Antibody Fv variants against a Lactobacillales replicase

Target replicase, possibly a single domain: MKVIYKGRGQGKTYDMIKLASENKGYILCSTFQQAQHIYDLSKDMGLSIHFPITYSDLPLTKRQRIDSILIDNAEDFIEKSVGKNVSAISITDKEG

Starting Fv: VH: QITLKESGPTLVKPTQTLTLTCTVSGFSLTENNVHWIRQPPGKALEWLGVIRKDGYVFYNAAFMSRLTITKDNSKNQVVLTMNNMDPVDTATYYCARQEGILYDFDYWGQGTLVTVSS VL: DIQMTQSPSSLSASVGDRVTITCKASQDIETEVAWYQQKPGKAPKLLIYDADERETGVPDRFSGSGYGTDFTFTISSLQPEDIATYFCQQGLDRRVTFGQGTKLEIK

In silico complex, binder last:
């Protein structure tokens, strides 16, 4: 699993769009409006991505063949899923 | 059993507004998307638009100035409104279900023929 | 919009024959193609989705293949009940278009 850890406004969404284009993955974001924004941004960047999926599309079914998911603003997804602020997360570093 | 059924007028005069209702059973409109698709006699299917489970709607650009799609989740109804009907809009109108994120339609209504003539 | 060009427009074949129908997309749609059967006076029935996945309850004589722009639908051994019009459909990124159809008849 690749982790993009950067400060606010440091181009994380642009990085996610590049990755999604390269591996033909689906970006997961919070709302349809955000999905539309990300999709439009990909067109401005000259990149081809799938239209992003939203929290309302979850859970995904076995019907879809989705090999790669890219979670944009993962902290928002985690806190939404928990329903409270989250103080810490642990992630195994898979540098290689 | 999953079913969809289109209902509404079968004859409409030019310039009038068409209103069709899709009544669904066996699945929830809060968990599935519903599309409107039409087929002019002897011609290819044309996609009109979709109302998503989250309530967001988008339309085929060719029709979007004339279309409104709404739903009532508690009544299991999806409503198509199409303004300013013309004889070229004569077609069989279908509603169809999309489960999941792929745009394919696993269940269709049997369709209703709408004739637009003087 | 993405155009779906289907061929042939009509086809006549004998029971037991292998039938092949093709669909060409005007741009790369990866595997975002579905195939439908439509009998006269009836709604379309989904047979194949995501290029090669058979819908539940569809006989295994029906199959699909392809990636990118060129897609193939095959009936391995034609049965009398397979008389219908067959359509391809793409759904990439909320842009739904259908092929013009292939009318299949038995000789």
């Amino acid at each position: 699993m690749k982790v993009i850890y950067k400060g606010r406004g440091q181009g994380k969404t642009y990085d996610m769009i590049k990755l999604a284009s390269e591996n033909k993955g689906y970006i997961l974001c919070s709302t349809f409006q955000q999905a539309q924004h990300i999709y439009d941004l990909s067109k401005d960047m000259g990149l081809s991505i799938h239209f992003p999926i939203t929290y309302s599309d979850l859970p995904l079914t076995k019907r879809q063949r989705i090999d790669s998911i890219l979670i944009d603003n993962a902290e928002d997804f985690i806190e939404k899923s928990v329903g409270k602020n989250v103080s810490a997360i642990s992630i195994t570093d898979k540098e290689g | 059993q999953i079913t969809l059924k289109e209902s509404g007028p079968t004859l409409v005069k030019p310039t009038q507004t068409l209103t069709l209702t899709c009544t669904v059973s066996g699945f929830s409109l809060t968990e599935n998307n519903v599309h409107w698709i039409r087929q002019p006699p002897g011609k290819a299917l044309e996609w009109l638009g979709v109302i998503r489970k989250d309530g967001y709607v988008f339309y085929n650009a060719a029709f979007m100035s004339r279309l409104t799609i709404t739903k009532d989740n508690s009544k299991n109804q999806v409503v198509l409104t199409m303004n300013n009907m013309d004889p070229v809009d004569t077609a069989t109108y279908y509603c169809a279900r999309q489960e999941g994120i792929l745009y394919d339609f696993d269940y269709w209504g049997q369709g209703t023929l709408v004739t637009v003539s003087s | 919009d993405i155009q779906m060009t289907q061929s042939p427009s009509s086809l006549s074949a004998s029971v037991g024959d292998r039938v092949t129908i093709t669909c060409k997309a005007s741009q790369d749609i990866e595997t975002e193609v579905a195939w439908y059967q439509q009998k006269p006076g009836k709604a379309p029935k989904l047979l194949i989705y995501d290029a090669d996945e058979r819908e539940t309850g569809v006989p295994d004589r029906f199959s699909g293949s392809g990636y990118g722009t060129d897609f193939t639908f095959t009936i391995s051994s034609l049965q009398p009940e397979d008389i219908a019009t067959y359509f391809c459909q793409q759904g990439l990124d909320r842009r739904v278009t259908f092929g013009q159809g292939t009318k299949l008849e038995i000789k």

The site combined an exposed aromatic group, F32, Y39, H50 and F51, with a basic loop carrying R63 and R65. Numbering is sequential along each chain, and residues without a heavy-chain or light-chain label belong to the target. All structures and binding changes were computed, not measured. Each step was compared with the parent sequence, the best design up to then.

Step 1 combined heavy-chain D54->R and light-chain R94->M. The aspartate had hydrogen-bonded to S56, while the original arginine lay against F32 and F51 and hydrogen-bonded to Q36. The predicted outcome was a loss of binding. No reliable complex emerged, so neither replacement could be singled out.

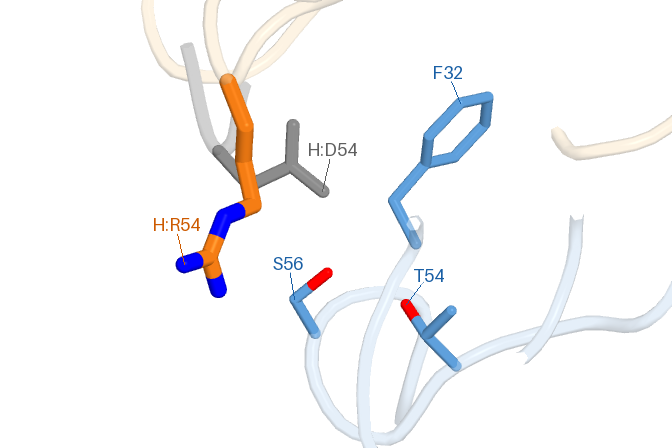
Heavy-chain D54->R near F32, T54 and S56, with the old side chain gray, the new one orange and target residues blue. Throughout, dashed lines are the polar contacts of just the one model drawn; the text counts only contacts that most of the models share.

Step 2 paired heavy-chain R52->L with light-chain Y49->D. The arginine had touched F32 and formed a salt bridge with D57, and the tyrosine had rested on R63. Compared with the parent sequence, the pair produced looser modelled binding. The pose was too uncertain to explain why.

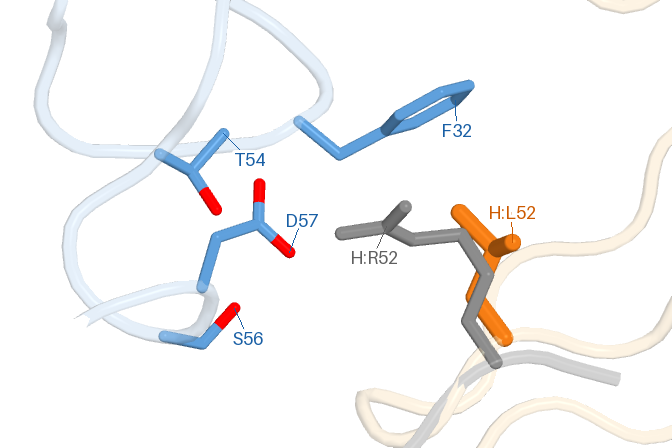
Heavy-chain R52->L near F32, S56 and D57.

Step 3 made light-chain D50->Q and D52->E. Both aspartates had formed salt bridges with R65, the first adding a backbone hydrogen bond. The variant was expected to bind about as avidly as the parent sequence. Glutamate kept one bridge and glutamine hydrogen-bonded to the R65 backbone, which apparently sufficed.

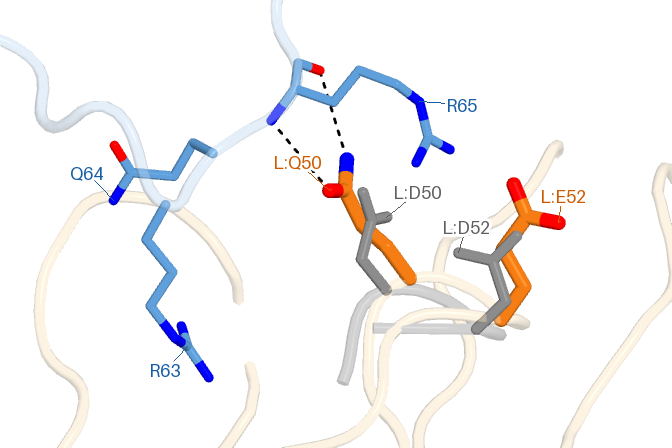
Light-chain D50->Q and D52->E near R63, Q64 and R65.

Step 4 made heavy-chain I101->L and D104->R. The isoleucine had nestled among Y26, I53, D57, Q64 and I66, and the aspartate had paired with R63. Together the replacements were predicted to impair binding. No dependable pose resulted; repulsion from R63 and a poorer leucine fit were both plausible.

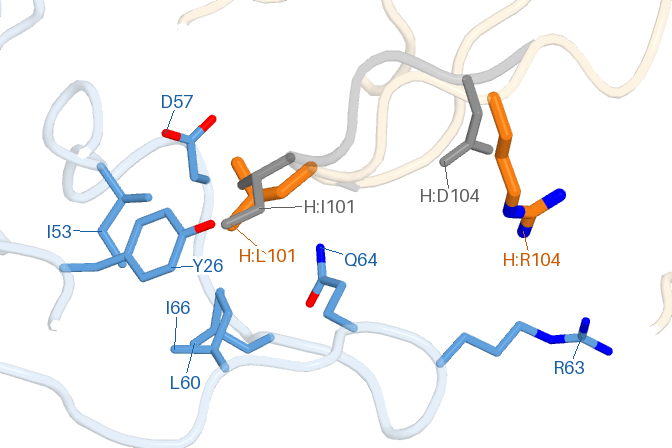
Heavy-chain I101->L and D104->R near Y26, I53, R63 and I66.

Step 5 was light-chain D93->N. The aspartate had touched H50 and hydrogen-bonded to Y39 and the F51 backbone. Computed engagement was comparable to that of the parent sequence. Asparagine left H50 but kept both hydrogen bonds, suggesting that the charge was dispensable.

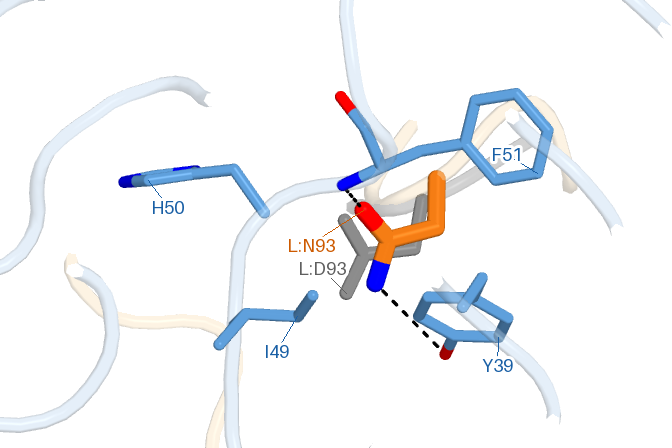
Light-chain D93->N near Y39, H50 and F51.

Step 6 applied heavy-chain R52->I to the arginine contacting F32 and D57. Predicted binding was maintained. Isoleucine still met F32, and heavy-chain K53 took over the salt bridge to D57, probably compensating. The starting Fv remained the parent sequence.

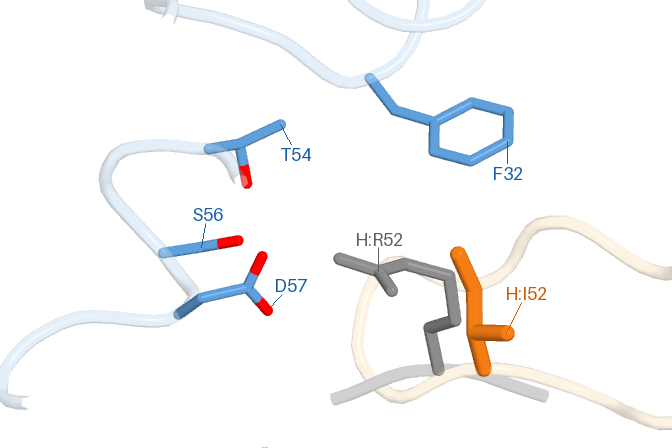
Heavy-chain R52->I near F32 and D57.

Step 7 combined heavy-chain Y56->L and light-chain E53->I. The tyrosine had leaned on F32, and the glutamate had formed a salt bridge with R65. The predicted outcome was an improvement, and both were carried forward. Leucine retained the F32 contact and isoleucine lay along R65. Other contacts shifted, with light-chain E30 moving its hydrogen bond from H50 to S48 and light-chain E32 losing its bond to Y26. Aliphatic groups may have suited the phenyl ring and the arginine's hydrocarbon stem, though neither replacement was tested alone.

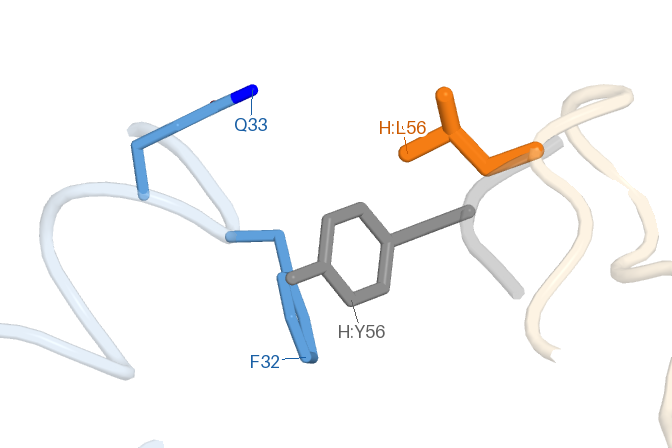
Heavy-chain Y56->L near F32 and Q33.

Step 8, light-chain I53->Y, replaced the isoleucine lying along R65. It produced looser modelled binding than the new parent sequence. Tyrosine kept that contact and added a hydrogen bond to R65, so the contacts did not account for the loss.

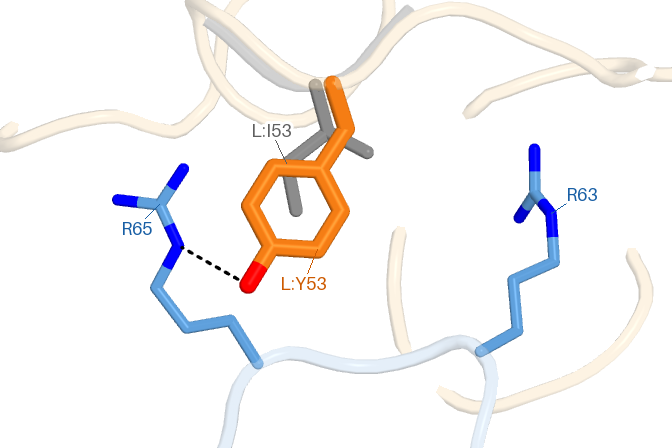
Light-chain I53->Y near R63 and R65.

Step 9 was light-chain Y49->N, at a framework tyrosine that rested on R63 and hydrogen-bonded to its backbone. The variant was expected to bind about as well as the parent sequence. Asparagine only grazed R63, implying that the tyrosine's contacts contributed little.

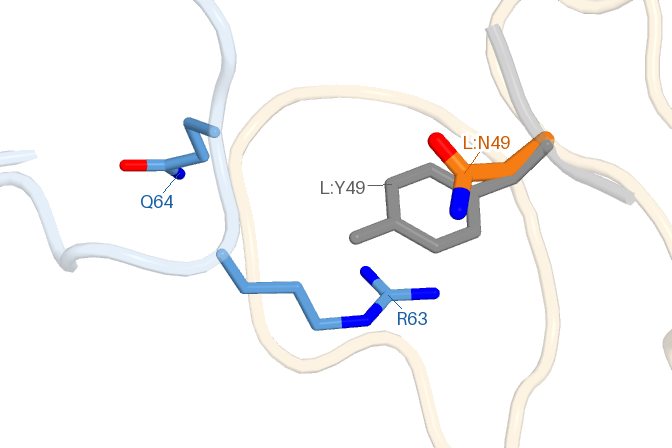
Light-chain Y49->N near R63 and Q64.

Step 10 joined heavy-chain D104->Y with light-chain D50->Q, replacing salt-bridge partners of R63 and R65 respectively. The pair was predicted to impair binding. Tyrosine hydrogen-bonded to Q64 and glutamine kept backbone hydrogen bonding with R65, but both bridges disappeared. A new one from heavy-chain E99 to R63 apparently fell short of compensating. The glutamine had been tolerated in step 3, pointing tentatively to the heavy-chain replacement, although the background differed.

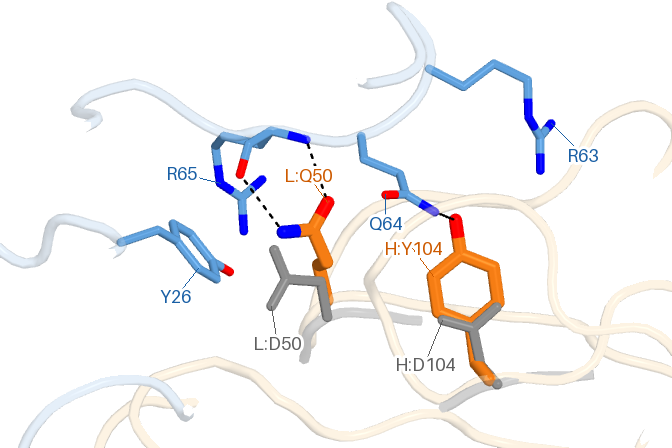
Light-chain D50->Q and heavy-chain D104->Y near R63, Q64 and R65.

Step 11 was light-chain D28->L in CDR-L1, where the aspartate had sat against S48. Computed engagement improved, and the variant became the parent sequence. Leucine touched the same serine. With no salt bridge to lose, a nonpolar side chain probably covered this spot at a lower cost in shedding water.

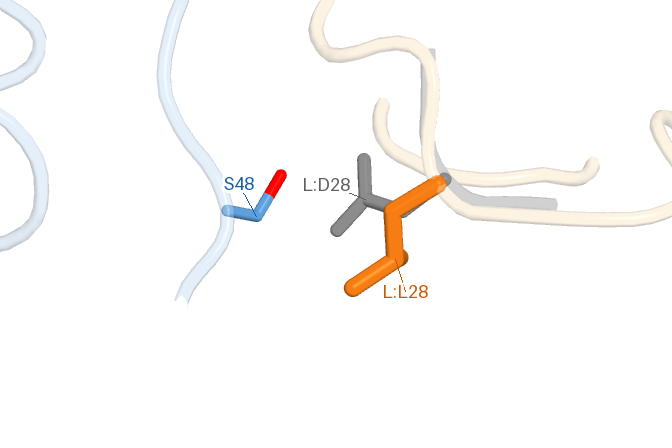
Light-chain D28->L near S48.

Step 12 made light-chain E30->L and L92->H. The glutamate had hydrogen-bonded to S48 and touched I49 and H50, while the original leucine had contacted Y39. With both applied, predicted binding was enhanced, and they entered the parent sequence. The new leucine lay against I49 and H50, and histidine added a hydrogen bond to Y39 while staying packed against it. Either the nonpolar match or the new bond could have been responsible.

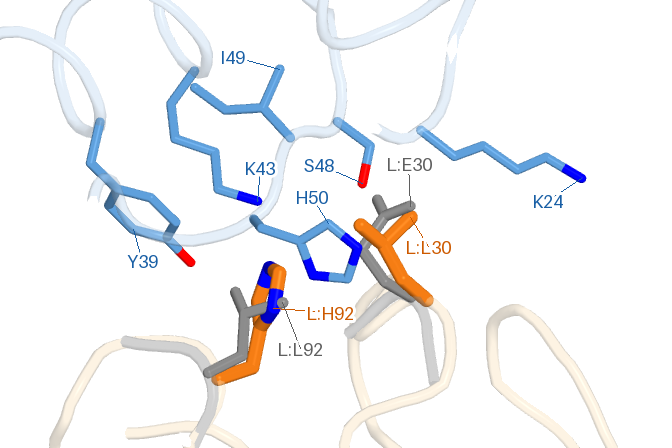
Light-chain E30->L and L92->H near Y39, S48, I49 and H50.

Step 13 was heavy-chain D106->N, at a CDR-H3 aspartate on the fringe of R63. The predicted outcome was essentially no change. Asparagine was equally peripheral, so this charge probably mattered little.

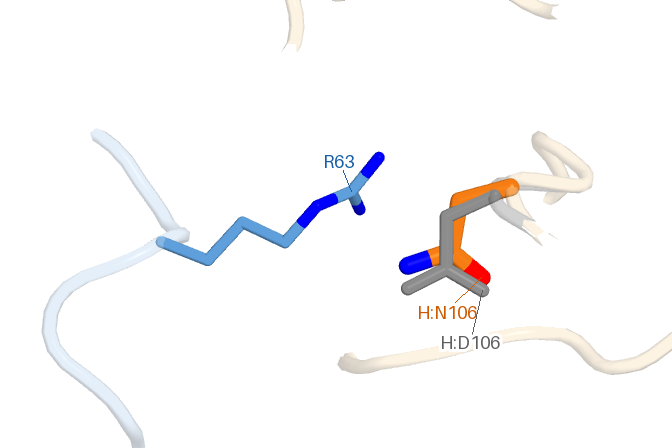
Heavy-chain D106->N near R63.

Step 14, light-chain L28->W, enlarged the residue touching S48. It produced modelled binding roughly equivalent to the parent sequence's. Tryptophan also met S48, while heavy-chain I101 lost contact with I66. The extra bulk seemed to offer no advantage.

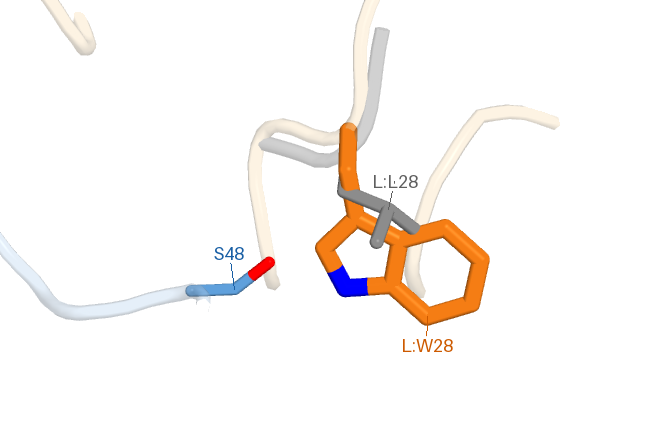
Light-chain L28->W near S48.

Step 15 was light-chain D52->N, at a CDR-L2 salt bridge to R65. The variant was expected to bind about as avidly as the parent sequence. A hydrogen bond replaced the bridge, perhaps adequately because light-chain D50 still supplied a countercharge.

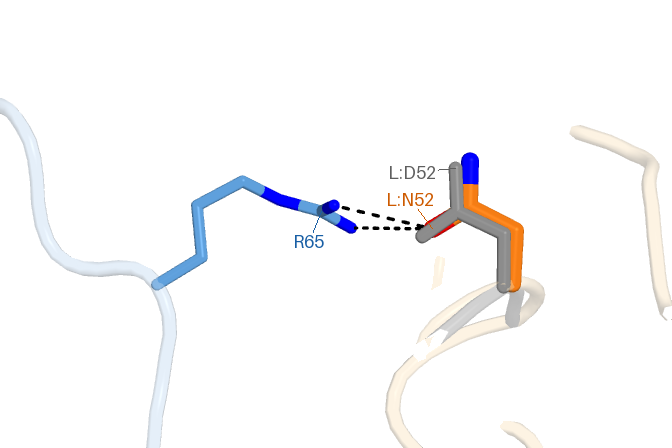
Light-chain D52->N near R65.

Step 16, light-chain Y49->F, removed the hydroxyl from the tyrosine against R63. It made no appreciable difference to predicted binding. The ring stayed on R63 without the hydrogen bond to its backbone, again suggesting a permissive position.

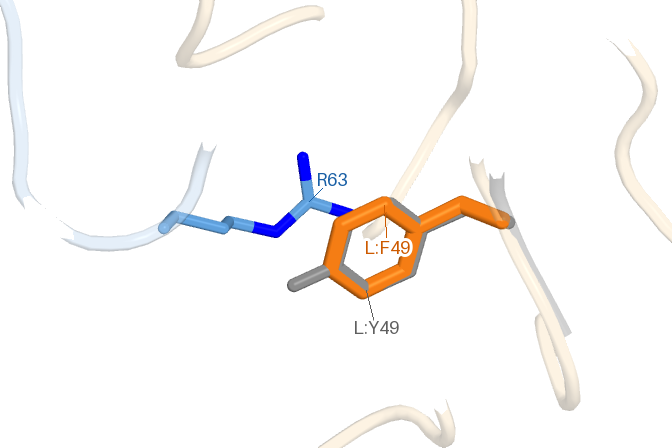
Light-chain Y49->F near R63.

Step 17 combined heavy-chain D106->E and light-chain D50->I. The first aspartate had scarcely reached R63, while the second had held R65 through a salt bridge and a backbone hydrogen bond. Computed engagement was reduced. Glutamate remained marginal, isoleucine lost both bonds to R65, and light-chain Y49 lost its hydrogen bond to R63. The weakened hold on R65 was the likelier cause, though it was not isolated.

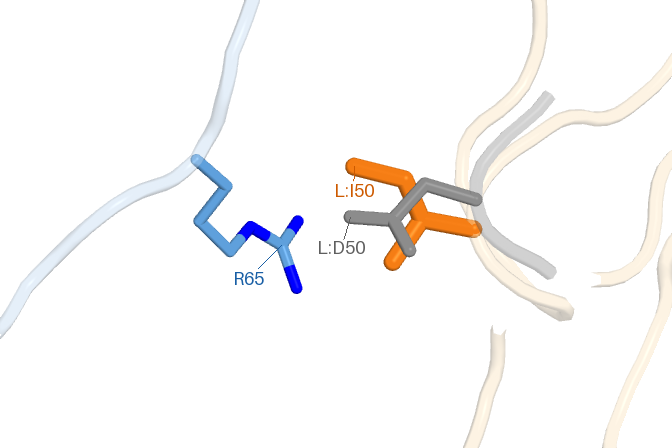
Light-chain D50->I near R65.

Step 18 was heavy-chain D54->I in CDR-H2, where the aspartate had hydrogen-bonded to S56. With it applied, predicted binding was maintained. Isoleucine stayed against S56 without the bond, whose loss may have been offset by removing a charge from the interface.

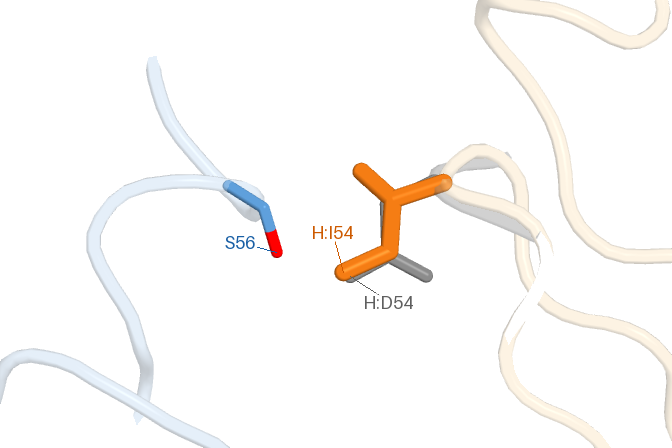
Heavy-chain D54->I near S56.

The best design came from step 12 and carried heavy-chain Y56->L with light-chain D28->L, E30->L, E53->I and L92->H. Its predicted binding was far better than the starting Fv's, and its interface was modelled with confidence.

Final Fv: VH: QITLKESGPTLVKPTQTLTLTCTVSGFSLTENNVHWIRQPPGKALEWLGVIRKDGLVFYNAAFMSRLTITKDNSKNQVVLTMNNMDPVDTATYYCARQEGILYDFDYWGQGTLVTVSS VL: DIQMTQSPSSLSASVGDRVTITCKASQLILTEVAWYQQKPGKAPKLLIYDADIRETGVPDRFSGSGYGTDFTFTISSLQPEDIATYFCQQGHDRRVTFGQGTKLEIK

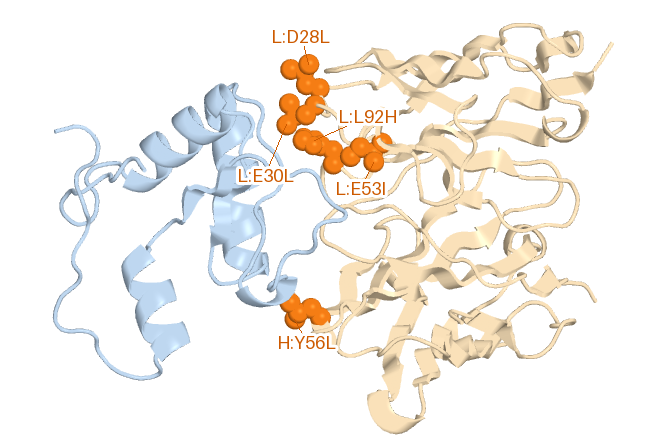
The final complex, with the target pale blue, the binder pale orange and side chains that differ from the start as orange spheres.

Overall, the predictions favored acidic partners for the basic loop, with heavy-chain D104 and light-chain E55 on R63 and light-chain D50 on R65. Heavy-chain I101 supplied nonpolar packing among Y26, I53 and I66, and light-chain R94 covered F32 and F51, though none of these binder positions was varied alone. Around them, the preferred designs had leucines at light-chain 28 and 30 along the S48 to H50 loop, aliphatic residues at heavy-chain 56 and light-chain 53, and a hydrogen-bonding histidine at light-chain 92 beside Y39.

Heavy-chain 52, 54 and 106 and light-chain 49, 52 and 93 tolerated the single replacements tried. The predictions disfavored tyrosine at light-chain 53 and the pairs that removed heavy-chain D104 or made light-chain 50 nonpolar. They also argued against heavy-chain R54 with light-chain M94, and heavy-chain L52 with light-chain D49.